What makes a nanobody a better binder for a DUF4286 domain-containing protein: questions and answers

The target is a DUF4286 domain-containing protein from Flavobacteriales.

Target sequence: MIYYNVTINIDQTVEQTWLSWMQNKHIAEVLATGLFQQARMVKIKTDQADGSTSYAVQYTADSMDDLDQYYREHAPRLREEGLQLFGDKMLAFRTELEHISDHYPQK

Starting binder, a nanobody, with both chains numbered straight along the sequence: QVQLVESGGGLVRTGGSLRLSCAASGSLSTDPYYKWYRQAPGLQREWIATILGEDYIRYASSVEGRFTGSRENEETVYLYLNNLEPEDTAVYYCEVFDFDESESYWGQGTQVTVSS

The predicted pose of the binder on its target:
């Protein structure tokens, strides 16, 4: 299992519009490719000196082959969507995470 | 349901100017966003501007400095086309995204023709 993790730094002047767009359109479009099982979106609770806020969206893929297919067939179009709306007010950092283990409290 | 109507196209000489309007009717969210596109014959549709409220307007490099977007209210946006060139000849479209419906709506387009 591979997690495609996108960390986004978003300028405060467009943050609310970006949140609405992510939750109402963009995440659904990424999931509609059929290459991801789910997405989790979180806010990063660290204050930024310039007033920007960071978020992470983690998409779950079955394999690197599925993620590589996403990169070839879908990512350019879907990334261009965000660029057309937000330009340099949205900065994205992308990492590929391999699941190792989950741990739970003992009873 | 939202309906969009573009207007303001026409025939203009090189160096001329036009104002395009995009008017939405129907039920919109309180903060929709608008995009302007154009399509010349035989080419793919080209994004040219995005309008996010009054204060943030983004342009494609091909039109930056010549085109100016503005928003009158939640239902009406403009695109001012200045210093027009024959290469700007196209059908111009607007799109609105309605957050309440999670839907995009498109107008039928308005023709801009720039003569030499």
């Amino acid at each position: 299992m591979i997690y495609y993790n996108v960390t986004i730094n978003i300028d405060q002047t467009v943050e609310q519009t970006w949140l609405s767009w992510m939750q109402n359109k963009h995440i659904a479009e990424v999931l509609a490719t059929g290459l991801f099982q789910q997405a989790r979106m979180v806010k990063i609770k660290t204050d930024q000196a310039d007033g920007s806020t960071s978020y992470a969206v983690q998409y779950t893929a079955d394999s690197m082959d599925d993620l590589d297919q996403y990169y070839r067939e879908h990512a350019p179009r879907l990334r261009e969507e965000g660029l057309q709306l937000f330009g340099d007010k949205m900065l994205a950092f992308r990492t590929e995470l391999e699941h190792i283990s989950d741990h739970y409290p003992q009873k | 349901q939202v309906q969009l109507v573009e207007s303001g196209g026409g025939l203009v000489r090189t160096g001329g100017s036009l104002r395009l309007s995009c008017a939405a009717s129907g039920s919109l969210s309180t903060d929709p966003y608008y995009k302007w596109y154009r399509q010349a014959p035989g080419l793919q549709r080209e994004w040219i501007a995005t309008i996010l409220g009054e204060d943030y307007i983004r342009y494609a490099s091909s039109v930056e400095g010549r085109f100016t977007g503005s928003r009158e209210n939640e239902e009406t946006v403009y695109l001012y086309l200045n210093n027009l060139e024959p290469e700007d000849t196209a059908v111009y479209y607007c799109e609105v995204f309605d957050f309440d419906e999670s839907e995009s709506y498109w107008g039928q387009g308005t023709q801009v023709t720039v003569s030499s």

Every structure described here is modelled, and every outcome is judged from the predicted interface, not from a measured affinity.

Q: The first mutation is F97M, in CDR3, the longest of the three binding loops of a nanobody. It replaces a flat aromatic ring with a flexible, sulfur-containing chain. In the starting design, the model finds no placement on the target that can be trusted, so no contacts can be assigned to F97. Will F97M let the binder engage the target more strongly?

A: No, it is predicted to engage less strongly. The starting design remains the best design so far. M97 has no reliable placement either, so the contacts cannot explain the drop. Both side chains are hydrophobic; what the mutation certainly removes is the aromatic ring.

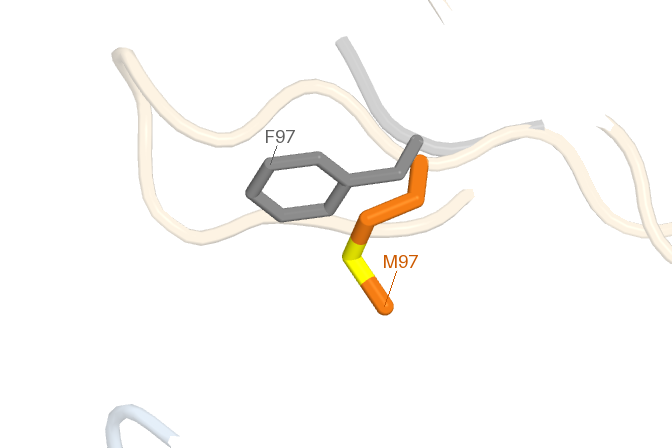
F97M in close-up, with the old binder laid onto the new pose: the old side chain is gray and the new one orange, and no target residue (these would be blue) is close enough to be drawn. Dashes in these pictures mark polar contacts in a single prediction; the discussion ignores those that don't recur across predictions.

Q: This step makes three mutations in the starting design: K35R in CDR1, L52Y in CDR2 and F99L in CDR3. K35R keeps a positive charge, L52Y turns an aliphatic chain into an aromatic one with a hydroxyl, and F99L does the reverse, trading a ring for a smaller branched chain. None of the old residues has a contact that can be relied on. Identify the impact of K35R, L52Y and F99L on the binding strength of this binder.

A: Binding strength is predicted to decrease, so the starting design still stands. The new side chains have no dependable placement, and the three mutations arrive together. The result therefore says nothing firm about any one of them, including whether leucine suits position 99.

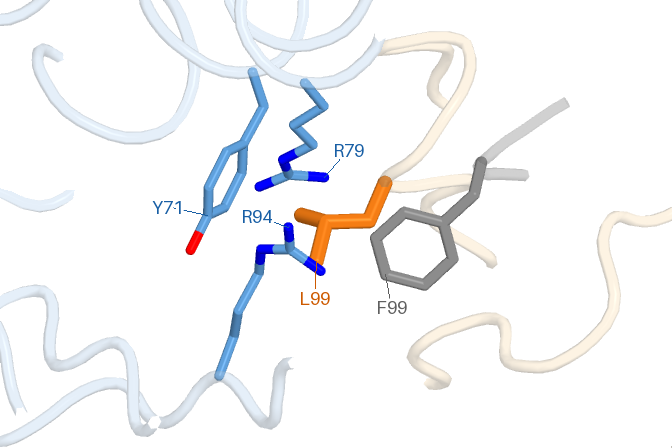
F99L in close-up, with the old binder laid onto the new pose and target residues Y71, R79 and R94 drawn.

Q: Two CDR2 mutations are now made in the starting design: Y56W, which enlarges an aromatic side chain, and R58N, which swaps a long, positively charged chain for a short, neutral amide. The old residues still have no trustworthy contacts. Is binding gained or reduced with Y56W and R58N?

A: Gained, according to the prediction, and this pair becomes the best design so far. The binder now has a placement that can be described. W56 lies against the target's V14, F86 and K89 and hydrogen-bonds to the backbone of L85. The side chain of N58 hydrogen-bonds to the backbone of L83 and Q84. A likely reason is that a broad aromatic ring suits the hydrophobic surface while a compact amide suits exposed backbone, but the two mutations are not separated here.

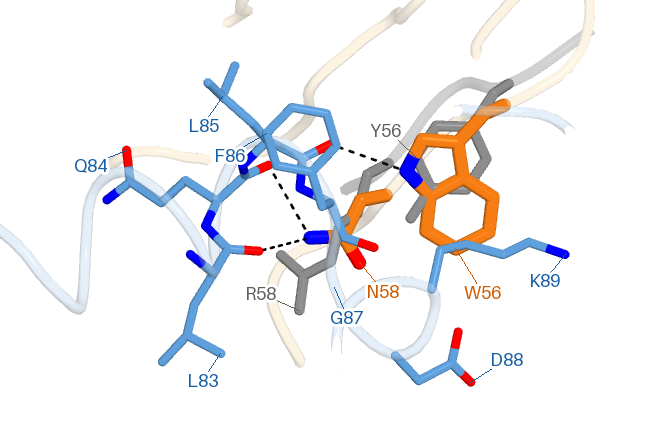
Y56W and R58N in close-up, with target residues L83, Q84, L85, F86, G87, D88 and K89 drawn.

Q: F97Y returns to CDR3 and adds a single hydroxyl to the aromatic ring. In the best design so far, F97 rests against K25, a lysine on a target helix. Will F97Y let the binder engage the target more strongly?

A: Yes, more strongly, by prediction, and Y97 is carried forward. The new residue still rests against K25. Tyrosine keeps the ring and adds polarity, which probably suits a neighbor that is part hydrocarbon chain and part positive charge.

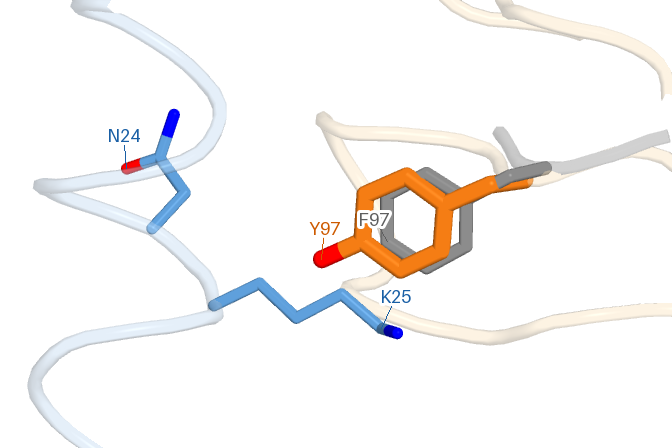
F97Y in close-up, with target residues N24 and K25 drawn.

Q: G53T is a CDR2 mutation that gives a side chain to a residue that has none. G53 makes no lasting contact with the target. Identify the impact of G53T on the binding strength of this binder.

A: Binding strength is predicted to increase, and T53 joins the best design so far. The threonine makes only slight contact with the target's T13 and T17. A small, partly polar side chain is compatible with those two threonines, though so light a touch may not account for the whole gain.

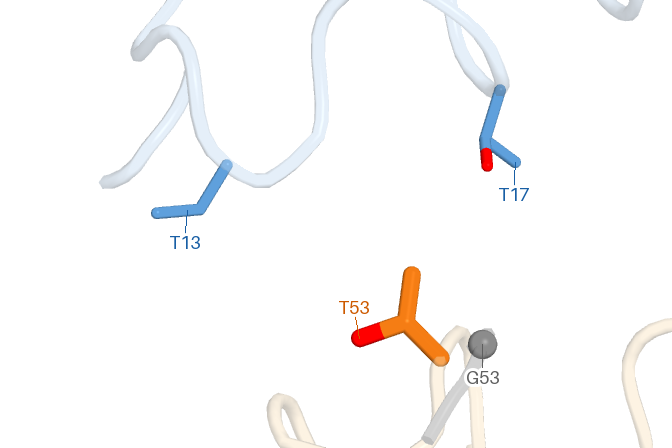
G53T in close-up, with target residues T13 and T17 drawn.

Q: I57S, also in CDR2, replaces a bulky hydrophobic side chain with a small polar one. I57 sits between two contacting residues, W56 and N58, yet has no steady contact of its own. Is binding gained or reduced with I57S?

A: Gained, the model predicts, and S57 is kept. The serine does not hold on to the target either, so direct contacts leave the improvement unexplained.

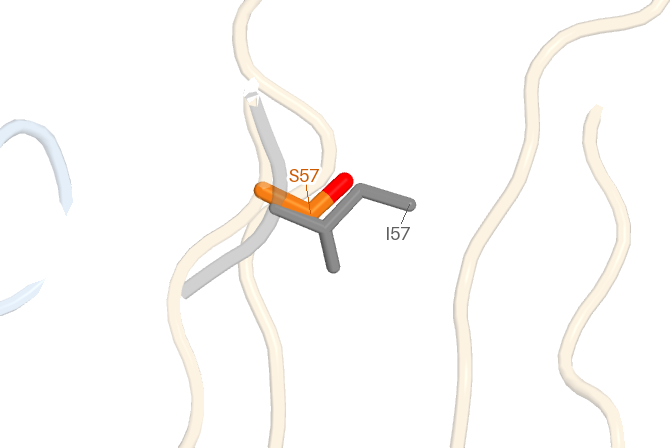
I57S in close-up; no target residue is close enough to be drawn.

Q: This step combines T30S and P32N in CDR1 with F99L in CDR3. T30 and P32 have no steady target contact. F99 packs against S20 and W21 on a target helix. T30S trims a methyl group, P32N replaces a rigid ring with a polar amide, and F99L exchanges an aromatic ring for a smaller aliphatic chain. Will T30S, P32N and F99L let the binder engage the target more strongly?

A: Yes, a stronger engagement is predicted, and all three mutations enter the best design so far. L99 still packs against S20 and W21, while S30 and N32 remain without steady contacts. Two hydrogen bonds appear at residues that are not mutated: the binder's D31 to the target's S20, and the side chain of S102 to the backbone of N24. The smaller leucine may let the loops settle closer to the helix, but the credit cannot be divided among the three.

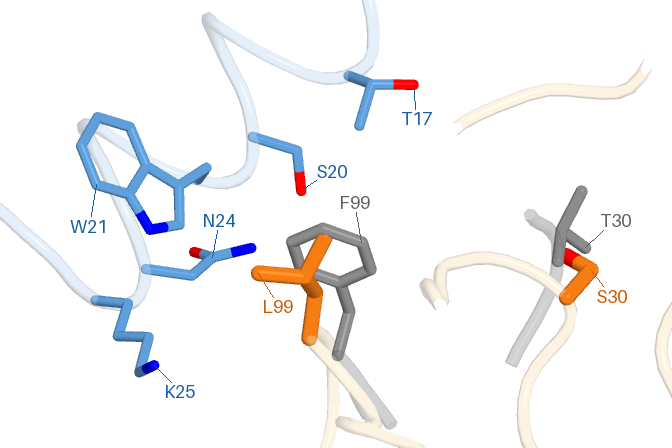
F99L and T30S in close-up, with target residues T17, S20, W21, N24 and K25 drawn.

Q: W56F tests the large aromatic residue in CDR2. In the best design so far, W56 packs against V14 and K89. Phenylalanine is smaller and lacks the ring nitrogen of tryptophan. Identify the impact of W56F on the binding strength of this binder.

A: Binding strength is predicted to be essentially unaffected, and W56 stays in the best design so far. F56 covers V14 and K89 and also reaches F86. This suggests that an aromatic, hydrophobic face matters more here than the full size of tryptophan.

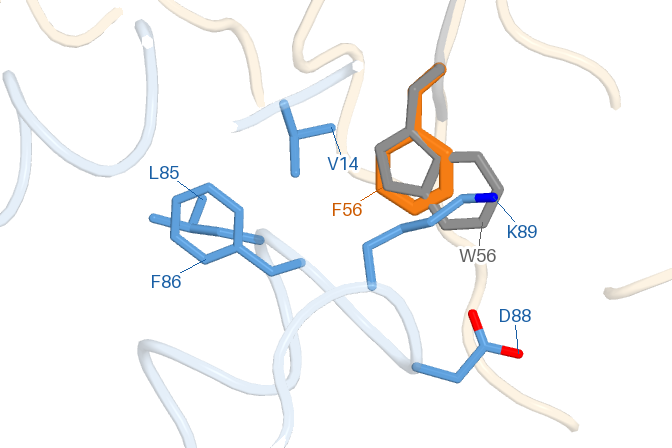
W56F in close-up, with target residues V14, L85, F86, D88 and K89 drawn.

Q: The next step makes W56F together with S104A, a CDR3 mutation that removes a hydroxyl. W56 packs against V14 and K89, while S104 has no steady contact with the target. Is binding gained or reduced with W56F and S104A?

A: Neither; it is predicted to stay about the same, and the best design so far does not change. F56 again packs against V14, F86 and K89, and A104 remains out of contact. One aromatic ring stands in for another, and the lost hydroxyl was not touching the target, so a flat result is reasonable.

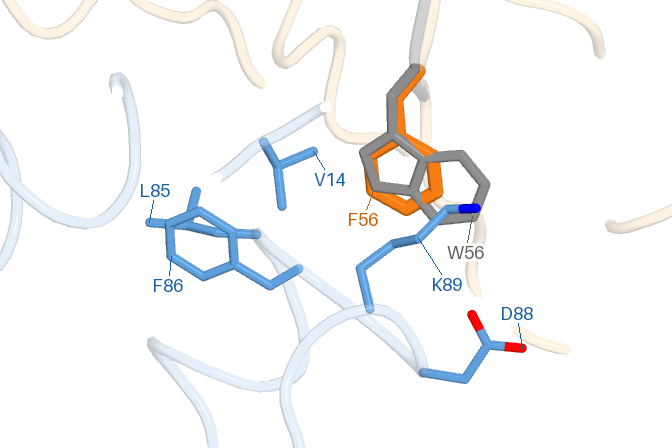
W56F, from the step that also includes S104A, in close-up with target residues V14, L85, F86, D88 and K89 drawn.

Q: Now S104A is made alone, with W56 in place. S104 sits in CDR3 without a steady target contact. Will S104A let the binder engage the target more strongly?

A: No, about as strongly, by prediction, so S104 is retained. A104 makes no steady contact either. Taking away a hydroxyl that does not meet the target probably costs the interface little.

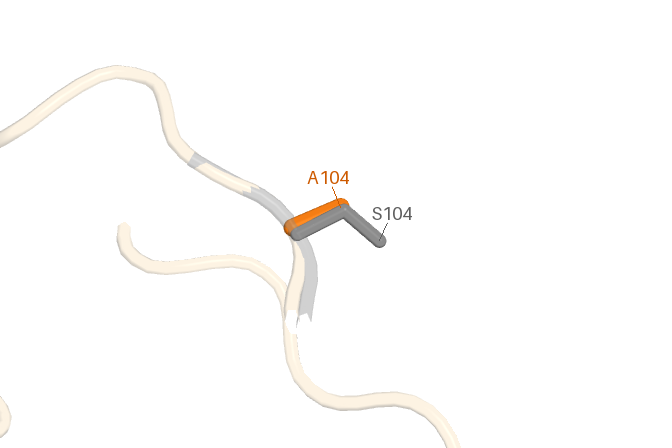
S104A in close-up; no target residue is close enough to be drawn.

Q: E101A removes a negative charge from CDR3. E101 itself has no steady contact, but its neighbor S102 hydrogen-bonds to the backbone of the target's N24. Identify the impact of E101A on the binding strength of this binder.

A: Binding strength is predicted to be about the same, and E101 stays. A101 makes no steady contact, and the hydrogen bond from S102 to N24 disappears. Since the prediction holds despite that loss, this one bond is probably not decisive by itself.

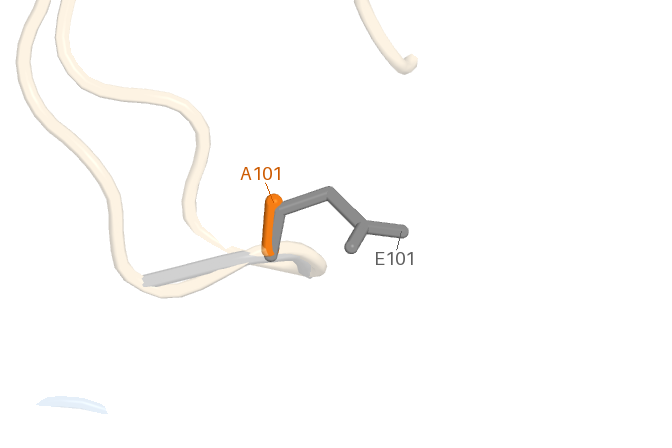
E101A in close-up; no target residue is close enough to be drawn.

Q: Y34F removes the hydroxyl from a CDR1 tyrosine but keeps its ring. Y34 has no steady contact with the target, unlike its neighbor Y33, which hydrogen-bonds to K25. Is binding gained or reduced with Y34F?

A: Neither, according to the prediction: binding is about unchanged, and Y34 is retained. F34 also stays clear of the target, so the missing hydroxyl has no partner there to lose.

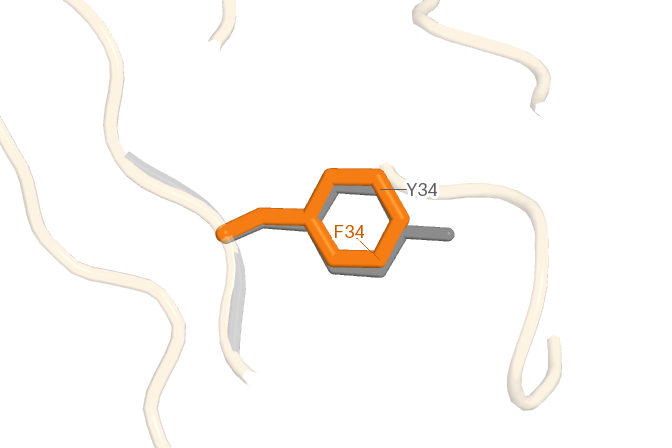
Y34F in close-up; no target residue is close enough to be drawn.

Q: L99P puts a rigid, ring-closed residue into CDR3 in place of a flexible hydrophobic one. L99 packs against S20 and W21 of the target. Will L99P let the binder engage the target more strongly?

A: No, less strongly, the model predicts, and L99 remains in the best design so far. P99 has no steady contact with the target. Three hydrogen bonds vanish as well: D31 to S20, Y33 to K25, and S102 to the backbone of N24. Proline restricts the backbone, so it may disturb the loop as well as lose the leucine's packing.

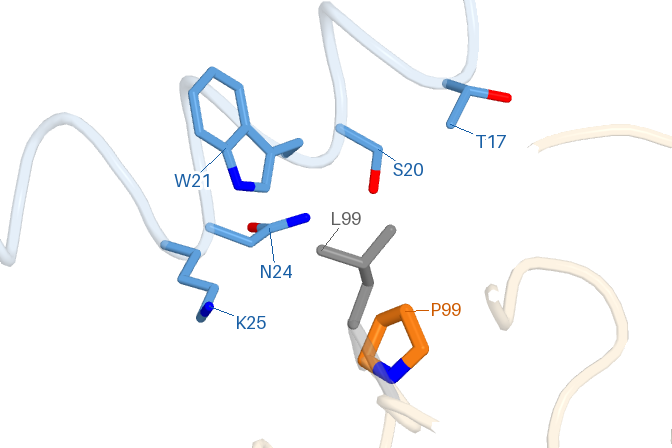
L99P in close-up, with target residues T17, S20, W21, N24 and K25 drawn.

Q: Two mutations come together here: L52Q in CDR2 and D100I in CDR3. L52 packs against V14, T17, L85 and F86, a largely hydrophobic patch. D100 only grazes N24. The first mutation makes a greasy side chain polar; the second does the opposite to a charged one. Identify the impact of L52Q and D100I on the binding strength of this binder.

A: Binding strength is predicted to decrease greatly, and the best design so far keeps L52 and D100. Q52 hydrogen-bonds to the backbone of L85 and still packs on F86, but its packing against V14 and T17 is gone. I100 only grazes N24, as before. A polar amide is probably a poor fit for the hydrophobic patch, although the pair does not isolate L52Q as the cause.

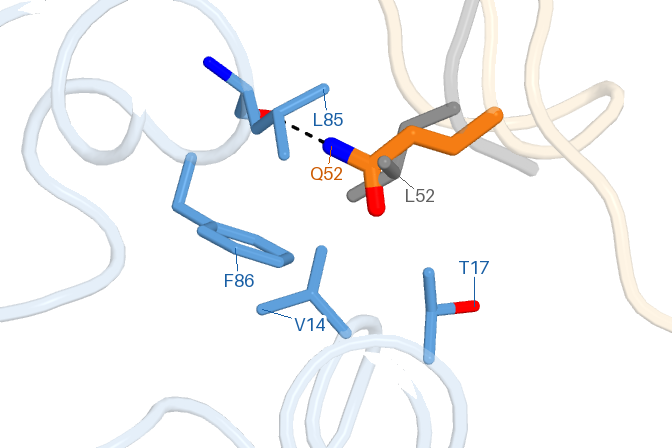
L52Q in close-up, with target residues V14, T17, L85 and F86 drawn.

Q: This step changes one residue in each binding loop: D31G in CDR1, N58S in CDR2 and S102E in CDR3. D31 hydrogen-bonds to S20, N58 to the backbone of L83 and Q84, and S102 to the backbone of N24. Is binding gained or reduced with D31G, N58S and S102E?

A: Reduced, and by a large margin in the prediction; all three original residues stay. G31 has no side chain with which to reach S20. S58 keeps the hydrogen bond to the backbone of Q84 but not the one to L83. E102 packs against N24 without the former hydrogen bond, and Y33 loses its bond to K25. The shared feature is lost polar contact, but the step cannot show which mutation costs most.

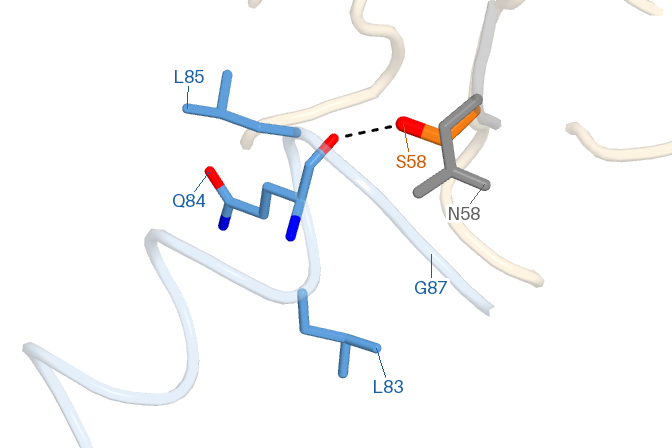
N58S in close-up, with target residues L83, Q84, L85 and G87 drawn.

Q: L99T swaps the CDR3 leucine for a shorter side chain that carries a hydroxyl. L99 packs against S20 and W21. Will L99T let the binder engage the target more strongly?

A: No, far less strongly, by prediction, so L99 is kept. T99 makes only faint contact with S20 and N24, and the hydrogen bond from S102 to the backbone of N24 is lost. Threonine is smaller and more polar, so it probably cannot replace the leucine's hydrophobic packing against W21.

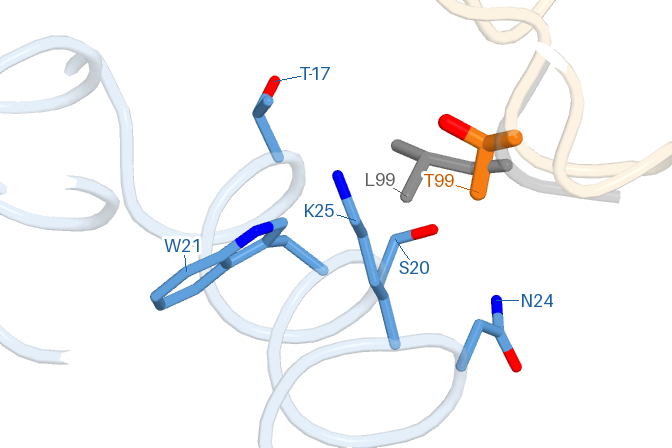
L99T in close-up, with target residues T17, S20, W21, N24 and K25 drawn.

The overall best is the design formed at the step with T30S, P32N and F99L. It also carries Y56W, R58N, F97Y, G53T and I57S, and it is predicted to bind far more strongly than the starting design.

Final binder sequence: QVQLVESGGGLVRTGGSLRLSCAASGSLSSDNYYKWYRQAPGLQREWIATILTEDWSNYASSVEGRFTGSRENEETVYLYLNNLEPEDTAVYYCEVYDLDESESYWGQGTQVTVSS

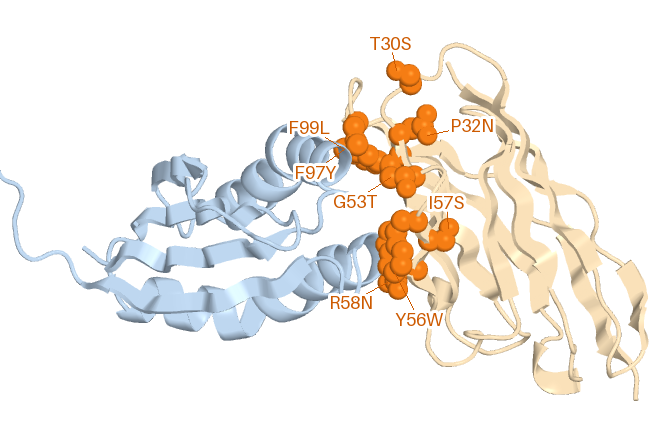
The whole final complex, with the target in pale blue, the binder in pale orange and the side chains that differ from the start shown as orange spheres.

What does this target want from a binder? The predictions favor hydrophobic side chains where the surface is hydrophobic. At position 99, leucine packs against S20 and W21, and both proline and threonine do worse in its place. Phenylalanine makes the same contacts, but its exchange for leucine is never tested alone in a placed design. At position 52, leucine covers V14, T17, L85 and F86; glutamine looks unfavorable, with the doubt that D100I came with it. Position 56 wants an aromatic ring against V14 and K89, and tryptophan and phenylalanine serve about equally well.

Around these sit the polar contacts. Position 58 favors asparagine, whose side chain bonds to the backbone of L83 and Q84. D31 bonds to S20, and Y33 bonds to K25 while packing on W21 and L85. K35 and T50 add hydrogen bonds at Q84 and also pack on L85. Y97 supplies an aromatic ring with a hydroxyl beside K25. S102 can bond to the backbone of N24, but losing that bond alongside E101A changes little.

The predictions advise against proline or a small polar residue at 99, and caution against a polar residue at 52. They also caution against stripping the polar side chains at 31, 58 and 102 together, though the share of each is unknown. Positions 34, 101 and 104 tolerate the single mutations tried, so they look like freer places to vary. The gain from serine at 57 remains a prediction without a contact to explain it.